Engineer: The target is a DDE Tnp4 domain-containing protein from Spodoptera.

Target sequence: MALSYFYIRASLLEEEDDDCERARKRRKLREKFNPAKIPDKEFLYKYRVTRELYEVLCDELIPLLRPKKSCTGLDPKLKILAALNYYAWGHLRGVTNRRCRMLLSKQSRTRCTGEVTRALNDPSILEKFIQFPETQEDREMNKQKYYEKFGFPNVLGCVDCTHVLVLKPPTDDHYLYLNNNSHTVFSQIVCDADCNIISVDSSHGGASTKQNVWNANPLSNHMQNLDDTAYILGDSSYAQQDYLMTPIKDPAKLTPESRYNVIHKAAHSTATQTIRELKSRWRCLLANKPRYFFDMMAKIFKACCVLHNICNMAGLKAPEMTLKDVRGERRRYKNANCCDYEDSSAGVEARSQLVEYFETVRFVHNKAKTIARRMR

Starting binder: SFLERLRRLAPGFDRFSRRIFRIALRKYRRSARELERARGGSARRRARAEAEFLFARRKLASYAEKMARRNR

A model of the two together, with the target as the first chain:
């Protein structure tokens, strides 16, 4: 009894000594770590923000993080940097995360990501950085920007959805998250003409359709209840409504309907571009192997949306999404088109009026050019 | 001028907004210098420099106007 207990205690103490030594080595490396010494190009590549923007982020987020409790506790600035590295590159082992792996154990990096993700999901942060235009004045500004850029009147934003892999939920309702042999969160965004995300919904699983996500979101009722003429643009996966403009199915070539579709596709490509920028900047959203369950990945998606908007506000260009990334996303996920929801007659009429409007503008423009040539 | 118009909006910004504006302004100025340097370059370099400049100019103006409305 006593001798066996002694050997068991000695073995446990030896394991604690090894763990303490690894922790001690990492602490010494952290004491020497100075992010100011990282070259500017490497900093931007690894963390997707400039050093100056990183300091701005720290000032916003540190009040929402746990303070350093002891001399061995983690610096909140390092927590933010570790999270940014994860968002930017996921958990792929390589040159992009070698520094974080040297400074922090896997368990510590996971806790850093969790804490920073929670801070980025704080209501004060979400409300500050993801804002749907609430006043008529703000709505008119969005309409003006879409019109200036695309010639499409009365557009508040473009809607689309994207999948992000999650671990299979351990619950009986796991089938609600299933898409093409993978479990996902199916997130909806609405973006403005400058590719800012103005609405995000990450409450749906991968078995959902775009139409069902839209119908369940309070924004659908909000759009229905607006007094002014206002549109959200959606792709062919959505039913046509008087507040939600979709492409016309199979228009004949060189017709007013086909020209509407060209203008609609150009404007709606803003949503495609926003999702590409979001995922190429924050490559954790492109991971081909799930690491988190639905609830955490939904929060990570929203955190990345906040960071997308902050980078976009600061004028930081997103990395290019590679052709391999685009093909991988297309092959990995299959969006179901649910046909249970029908076009409204008011919606079809509103779209027909837009078709006529674009023809009127084209005719007036062509006549003005003819007059200008003759007066030369 | 473009910068004069935007700088007249900045006194109403809170601290966070001023810091973001300064970062975006630096990006704009860098892109303007690269556009000038690209005048003697290839067509590809000139087109890229112009695209970067227009991007930075649009982002700076859009942010400054948004923040001015918020701080009213």
């Amino acid at each position: 009894m006593a001798l066996s207990y002694f050997y068991i205690r000695a073995s446990l103490l030896e394991e604690e000594d090894d763990d303490c030594e690894r922790a001690r080595k990492r602490r010494k490396l952290r004491e020497k770590f100075n992010p100011a010494k990282i070259p500017d190009k490497e900093f931007l590549y690894k963390y997707r923000v400039t050093r100056e923007l990183y300091e701005v982020l720290c000032d916003e987020l540190i009040p929402l993080l746990r303070p350093k409790k002891s001399c061995t506790g983690l610096d909140p600035k390092l927590k933010i940097l570790a999270a940014l590295n994860y968002y930017a590159w996921g958990h792929l082992r390589g040159v992009t995360n070698r520094r974080c792996r040297m400074l922090l154990s896997k368990q510590s990096r996971t806790r850093c990501t969790g804490e920073v993700t929670r801070a980025l999901n704080d209501p004060s942060i979400l409300e500050k950085f993801i804002q749907f235009p609430e006043t008529q004045e703000d709505r008119e500004m969005n309409k003006q920007k879409y019109y200036e850029k695309f010639g499409f009147p009365n557009v508040l934003g473009c809607v689309d959805c994207t999948h992000v892999l999650v671990l299979k939920p351990p619950t009986d309702d796991h089938y609600l998250y299933l898409n093409n042999n993978s479990h996902t969160v199916f997130s909806q965004i609405v973006c403005d003409a400058d590719c800012n995300i103005i609405s995000v919904d990450s409450s749906h699983g991968g078995a959902s359709t775009k139409q069902n996500v839209w119908n369940a979101n309070p924004l659908s009722n909000h759009m229905q209840n607006l007094d002014d003429t206002a549109y959200i643009l959606g792709d062919s996966s959505y039913a046509q409504q008087d507040y939600l403009m979709t492409p016309i199915k199979d228009p004949a070539k060189l017709t007013p309907e086909s020209r509407y579709n060209v203008i609609h596709k150009a404007a709606h490509s803003t949503a495609t571009q926003t999702i590409r920028e979001l995922k190429s900047r924050w490559r954790c959203l492109l991971a081909n192997k799930p690491r988190y369950f639905f609830d955490m990945m939904a929060k990570i998606f929203k955190a990345c949306c906040v960071l997308h908007n902050i980078c976009n506000m600061a004028g930081l260009k997103a990395p290019e999404m590679t052709l391999k990334d685009v093909r991988g996303e297309r092959r990995r996920y299959k969006n179901a088109n649910c046909c249970d929801y029908e076009d409204s007659s008011a919606g079809v009429e509103a779209r027909s009026q837009l078709v006529e409007y674009f023809e009127t503008v084209r005719f007036v423009h062509n006549k003005a050019k003819t007059i200008a040539r003759r007066m030369r | 001028s473009f910068l004069e118009r935007l700088r007249r909006l900045a006194p109403g910004f809170d601290r966070f907004s001023r810091r973001i504006f300064r970062i975006a302004l630096r990006k704009y100025r860098r892109s303007a210098r690269e556009l000038e340097r690209a005048r003697g370059g290839s067509a590809r370099r000139r087109a890229r420099a112009e695209a970067e400049f227009l991007f930075a100019r649009r982002k700076l103006a859009s942010y400054a106007e948004k923040m001015a409305r918020r701080n009213r």

Analyst: The structures and the changes in binding discussed here are all computed predictions, not measurements.

Engineer: How does the candidate F16R/R19T/Y63Q compare with the starting binder?

Analyst: It scores far below it. On the binder's second helix, Phe16 originally rests against the target's Val56, Glu60, Lys128 and Phe129, while Arg19 touches target Val56 and forms a salt bridge with Asp59. On the third helix, Tyr63 meets target Met313. The candidate has no reliable placement on the target. Losing aromatic packing and a charge pair could explain that, but the edits cannot be judged separately. The starting binder remains the baseline.

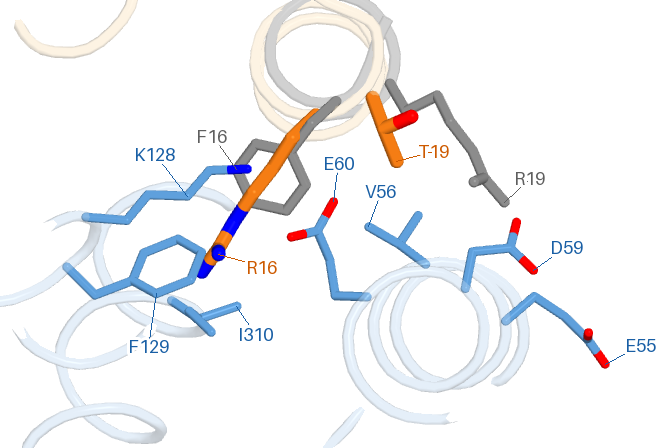
F16R/R19T overlaid on the baseline pose, with old side chains gray, new ones orange, and target residues including Val56, Asp59 and Phe129 blue. Dashes in these pictures mark polar contacts in a single prediction; a bond that most other predictions lack is treated as absent in the text.

Engineer: What about F16Y/Y63W/R69N?

Analyst: Predicted affinity is again much lower. Binder positions 16 and 63 stay aromatic but grow, and Arg69, which pairs with the target's Asp138 and lies against Met141, becomes short and neutral. The larger rings may fit poorly, though with no dependable bound structure and several edits at once, the cause stays open.

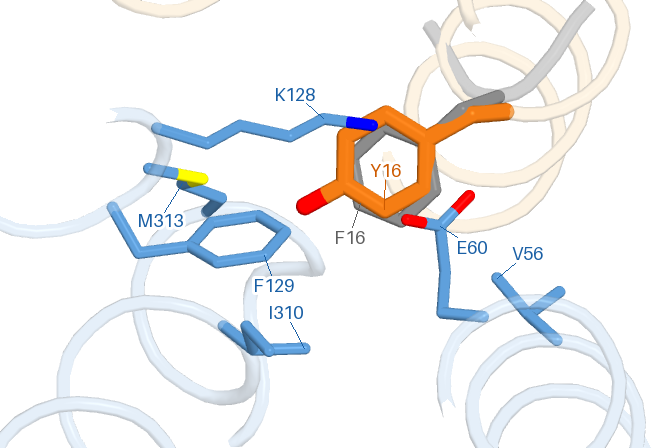
F16Y overlaid on the baseline pose, near target Val56, Glu60, Lys128 and Phe129.

Engineer: What does E52A do, in the binder's third helix?

Analyst: It scores about level with the baseline and is not kept. The binder's Glu52 lies against target Lys317 and forms a salt bridge with it, whereas alanine makes no lasting contact. That pair seems to contribute little, as is common when water competes for the charges.

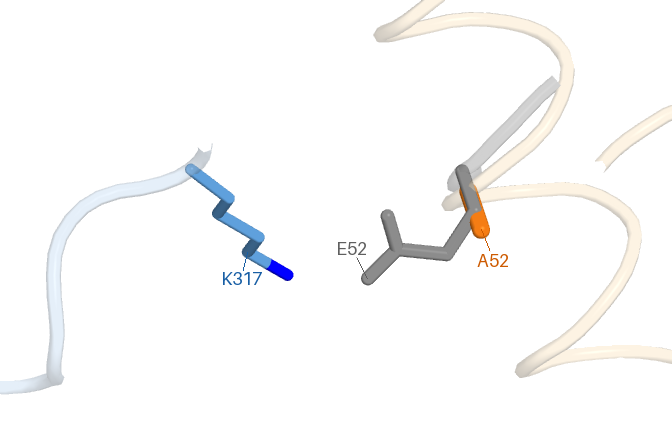
The binder's E52A edit beside target Lys317.

Engineer: And K27F, in the second helix?

Analyst: This edit is expected to enhance affinity. Lys27 touches only the target's Leu316, but phenylalanine reaches Thr50 and Gly315 as well, all in target loops. The binder's Phe16 also picks up target Met313. A broad nonpolar ring probably covers this patch better than a flexible, charged chain. The K27F candidate becomes the baseline.

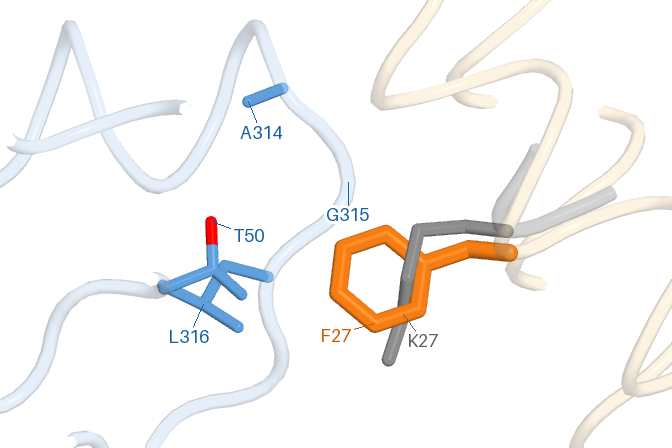
K27F with target Thr50, Ala314, Gly315 and Leu316.

Engineer: How does the charge reversal R45E fare?

Analyst: Predicted affinity is essentially unchanged. Neither arginine nor glutamate at this spot in the binder's third helix holds a contact with the target, which probably explains why the charge matters so little. The baseline keeps Arg45.

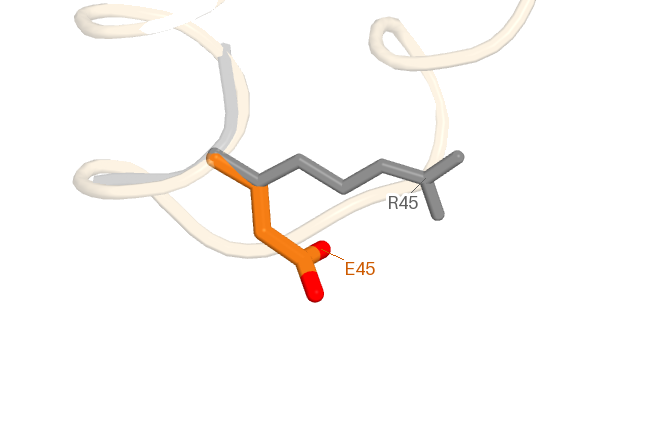
R45E, with no target residue near enough to draw.

Engineer: What happens with R26Y?

Analyst: It scores far below the baseline. Arg26, in the binder's second helix, forms a salt bridge with the target's Glu52, itself on a helix. Tyrosine cannot supply the positive charge, and the candidate finds no convincing binding position. This suggests that the charge pair matters.

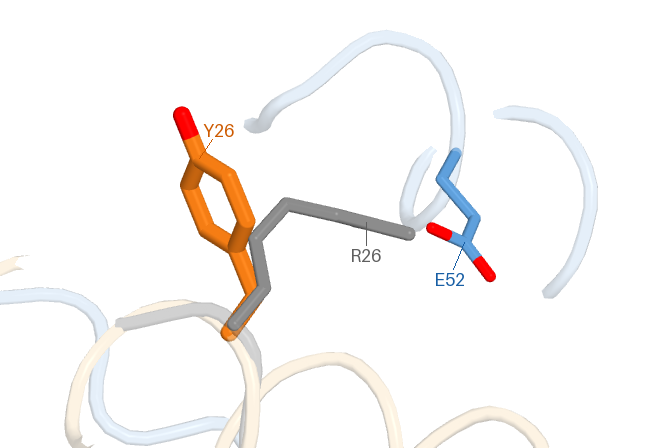
R26Y superimposed on the baseline pose beside target Glu52.

Engineer: And K66R, in the third helix?

Analyst: There is no appreciable change in predicted affinity. The binder's Lys66 just grazes target Gln131, and arginine instead brushes the target's Asp192, Asn196 and Met313. Exchanging marginal contacts while keeping the charge appears to gain nothing, so Lys66 stays.

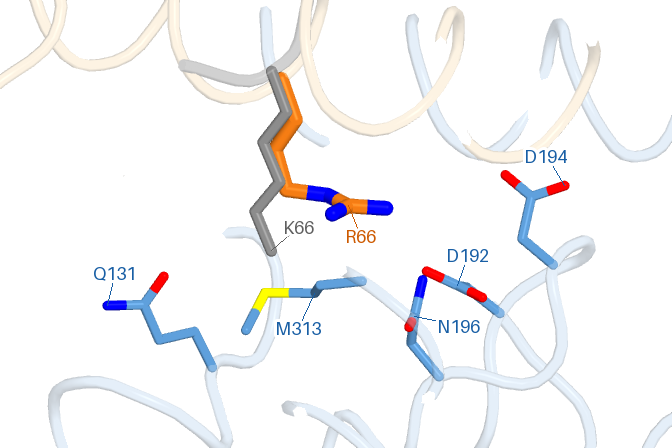
K66R among target Gln131, Asp192, Asn196 and Met313.

Engineer: What does R26M give?

Analyst: It is expected to reduce affinity sharply. Methionine is long and flexible like arginine, but it cannot form the salt bridge to target Glu52, and the bound arrangement becomes uncertain. Together with the tyrosine result, this suggests that binder position 26 needs charge as well as reach.

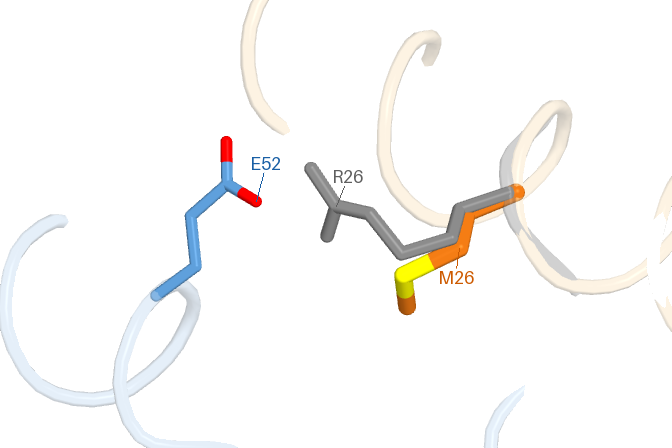
R26M overlaid on the baseline pose next to target Glu52.

Engineer: How about K59Q?

Analyst: Predicted affinity is lower. From the binder's third helix, Lys59 hydrogen-bonds to the backbone of target Asp194 and to Asn312, and lies against Gly315. Glutamine keeps the Asn312 and Gly315 contacts but trades the Asp194 backbone for that of Asn312. Binder Phe55 gains target Gly315, while binder Phe16, Ile23 and Phe27 lose touch with target Met313, Ala314 and Gly315, respectively. Lysine's link to the Asp194 loop may help seat the whole binder, and it is retained.

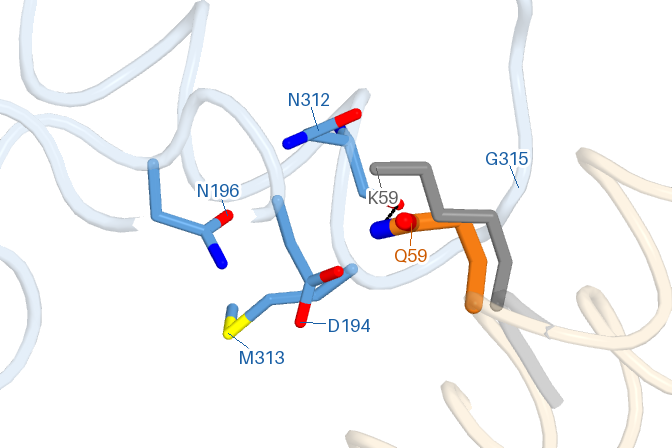
K59Q with target Asp194, Asn312 and Gly315.

Engineer: What is the result for R19E?

Analyst: The candidate scores far below the baseline. Glutamate still touches target Val56, but the salt bridge to Asp59 is gone, and a negative charge now sits by an acidic target helix, where it is probably repelled. The packing that binder Phe16, Ile23 and Phe27 lose with K59Q is lost here too. A new salt bridge from binder Asp14 to target Lys128 evidently does not compensate.

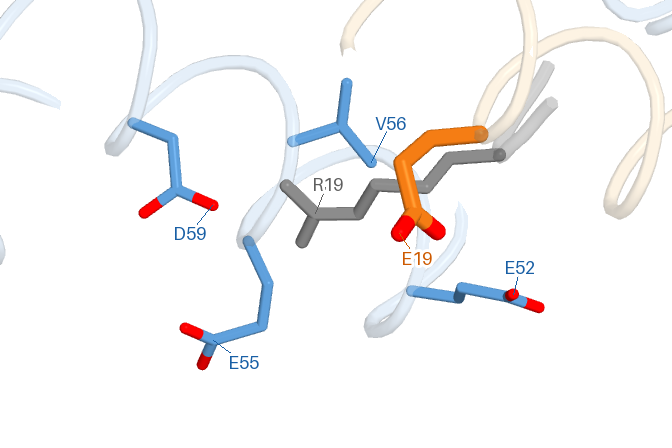
R19E near target Glu52, Glu55, Val56 and Asp59.

Engineer: And R19Y at the same position?

Analyst: Predicted affinity is much lower here too. Tyrosine could in principle cover target Val56, but it cannot replace the salt bridge to Asp59, and no trustworthy complex emerges. Since a neutral residue also fares badly, losing arginine's charge pair seems a better common explanation than repulsion alone.

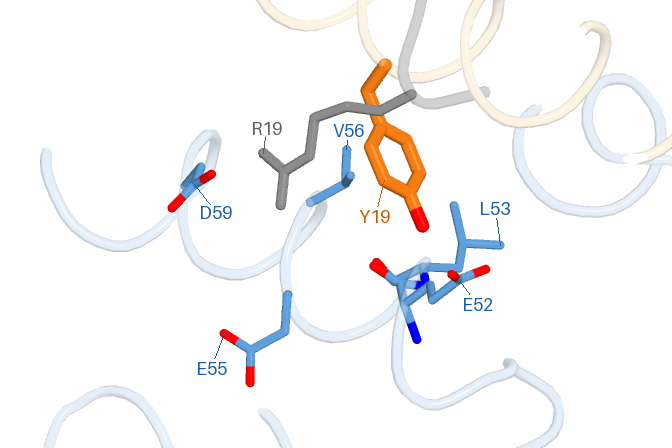
R19Y with target Glu52, Leu53, Glu55, Val56 and Asp59.

Engineer: Where does R26P land?

Analyst: Far below the baseline. Like tyrosine and methionine, proline gives up the salt bridge to target Glu52 and leaves the binder's placement unresolved. It also lacks the backbone amide hydrogen that a helix relies on, so it may distort the second helix as well.

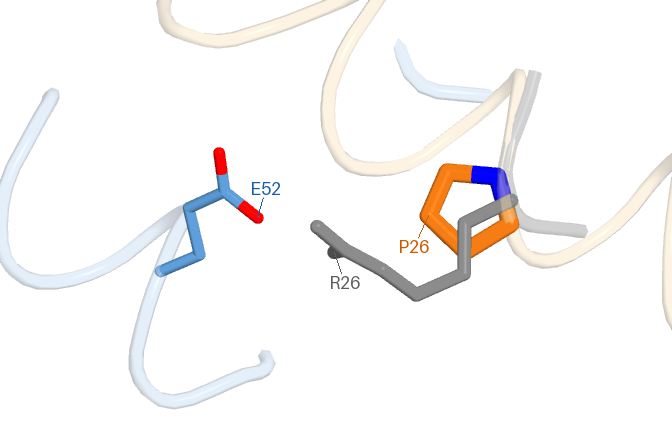
R26P superimposed on the baseline pose by target Glu52.

Engineer: What about A24Y?

Analyst: That edit is expected to reduce affinity greatly. Ala24, on the binder's second helix, sits against target Ala314, and the tyrosine candidate cannot be placed with any certainty. Contact between alanines implies closely approaching helices, so there is probably no room for a ring. Ala24 stays.

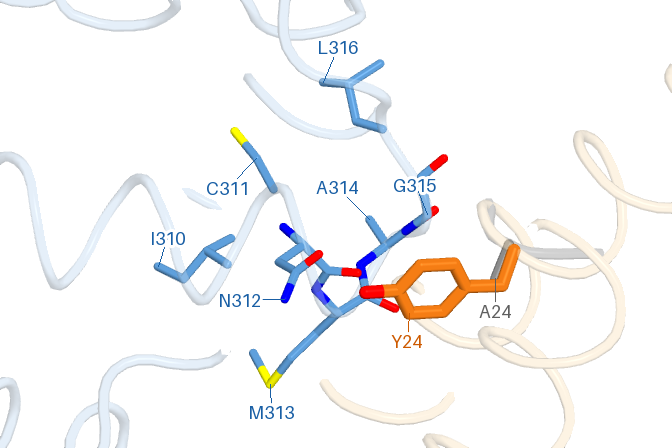
A24Y overlaid on the baseline pose, with the target stretch from Ile310 to Leu316.

Engineer: How does N71H do, near the binder's C-terminus?

Analyst: It scores above the baseline. Neither asparagine nor histidine has a persistent partner on the target, so the contacts do not explain the gain. N71H is carried forward alongside K27F.

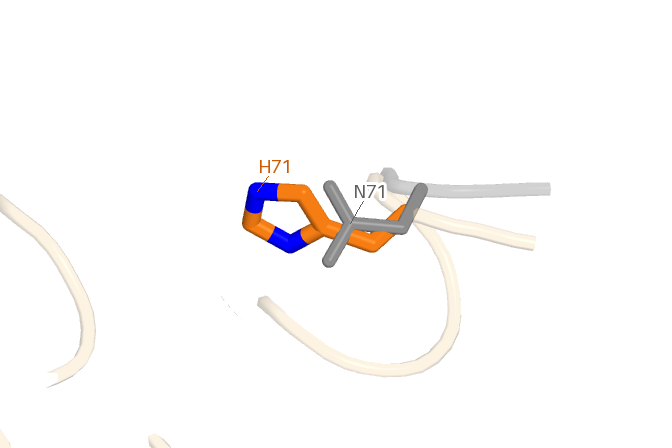
N71H, with no target residue close enough to show.

Engineer: What comes of L25V/R58S/R69L?

Analyst: Predicted affinity is higher. Binder position 25, in the second helix, has no stable target contact before or after. In the third helix, Arg58 only skims target Asp194, and serine lets that go. Leu69 gives up arginine's salt bridge with target Asp138 but nestles against Glu137, Asp138 and Met141. Meanwhile binder Glu65 gains a salt bridge to target Lys145. Leucine may suit the methionine, and shedding positive charge may ease the approach to the lysine, but no candidate isolates these edits. They all join the baseline.

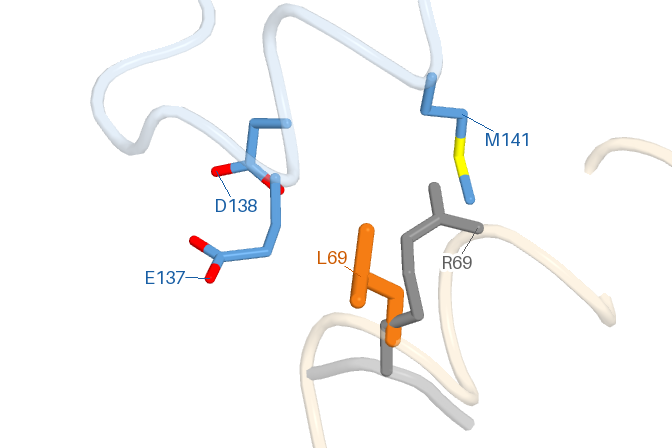
R69L with target Glu137, Asp138 and Met141.

Engineer: And I23K?

Analyst: It scores far below the baseline and is dropped. Ile23, in the binder's second helix, presses against the target's Glu52 and Leu53. Lysine could conceivably pair with that glutamate, yet no well-defined complex results. The likely reason is that this site needs nonpolar packing and makes a charge costly to bury.

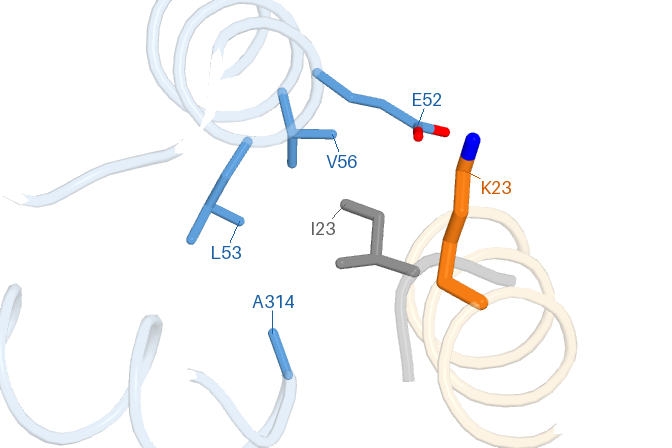
I23K overlaid on the baseline pose, among target Glu52, Leu53, Val56 and Ala314.

Engineer: Which design is best overall?

Analyst: The one carrying L25V/K27F/R58S/R69L/N71H. Its predicted affinity is far higher than the starting binder's, and its interface is modelled with confidence.

Final sequence: SFLERLRRLAPGFDRFSRRIFRIAVRFYRRSARELERARGGSARRRARAEAEFLFARSKLASYAEKMALRHR

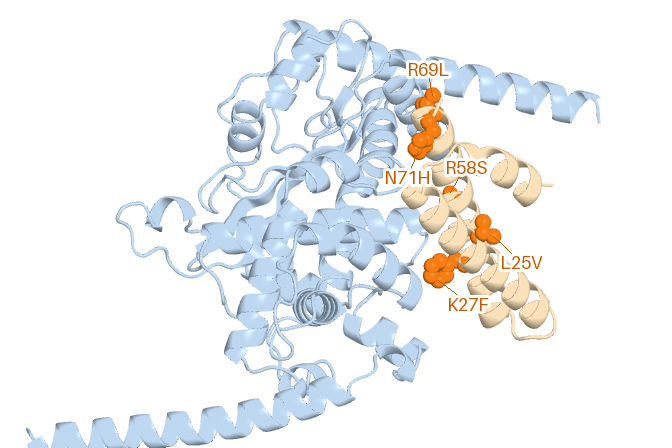
The whole final complex, with the target pale blue, the binder pale orange and side chains that differ from the start as orange spheres.

Engineer: What does this target want from a binder?

Analyst: The predictions favor a nonpolar face on the binder's second helix, edged with positive charge. Phe16, Ile20, Ile23 and Ala24 cover the target surface around Leu53, Val56, Phe129, Met313 and Ala314. Binder position 23 appears to need a hydrophobic side chain and position 24 a small one, while phenylalanine at 27 extends the face over target Gly315 and Leu316. Alongside, binder Arg19 and Arg26 pair with target Asp59 and Glu52, and every replacement tried for either scores far lower.

On the third helix, the predictions favor Lys59, which links target Asp194 and Asn312. Binder Ser62 hydrogen-bonds to target Lys145 and Asp194, binder Glu65 pairs with that lysine, and binder Tyr63 and Leu69 cover target Met313 and Met141, though their individual contributions are untested. Binder positions 45, 52 and 66 tolerate the edits tried, without gain.

The changes to avoid in the binder are removing the arginine at 19 or 26, putting a charge at 23, adding bulk at 24 and swapping Lys59 for glutamine. Altering Phe16 and Tyr63 also looks risky, although that evidence comes only from combined edits.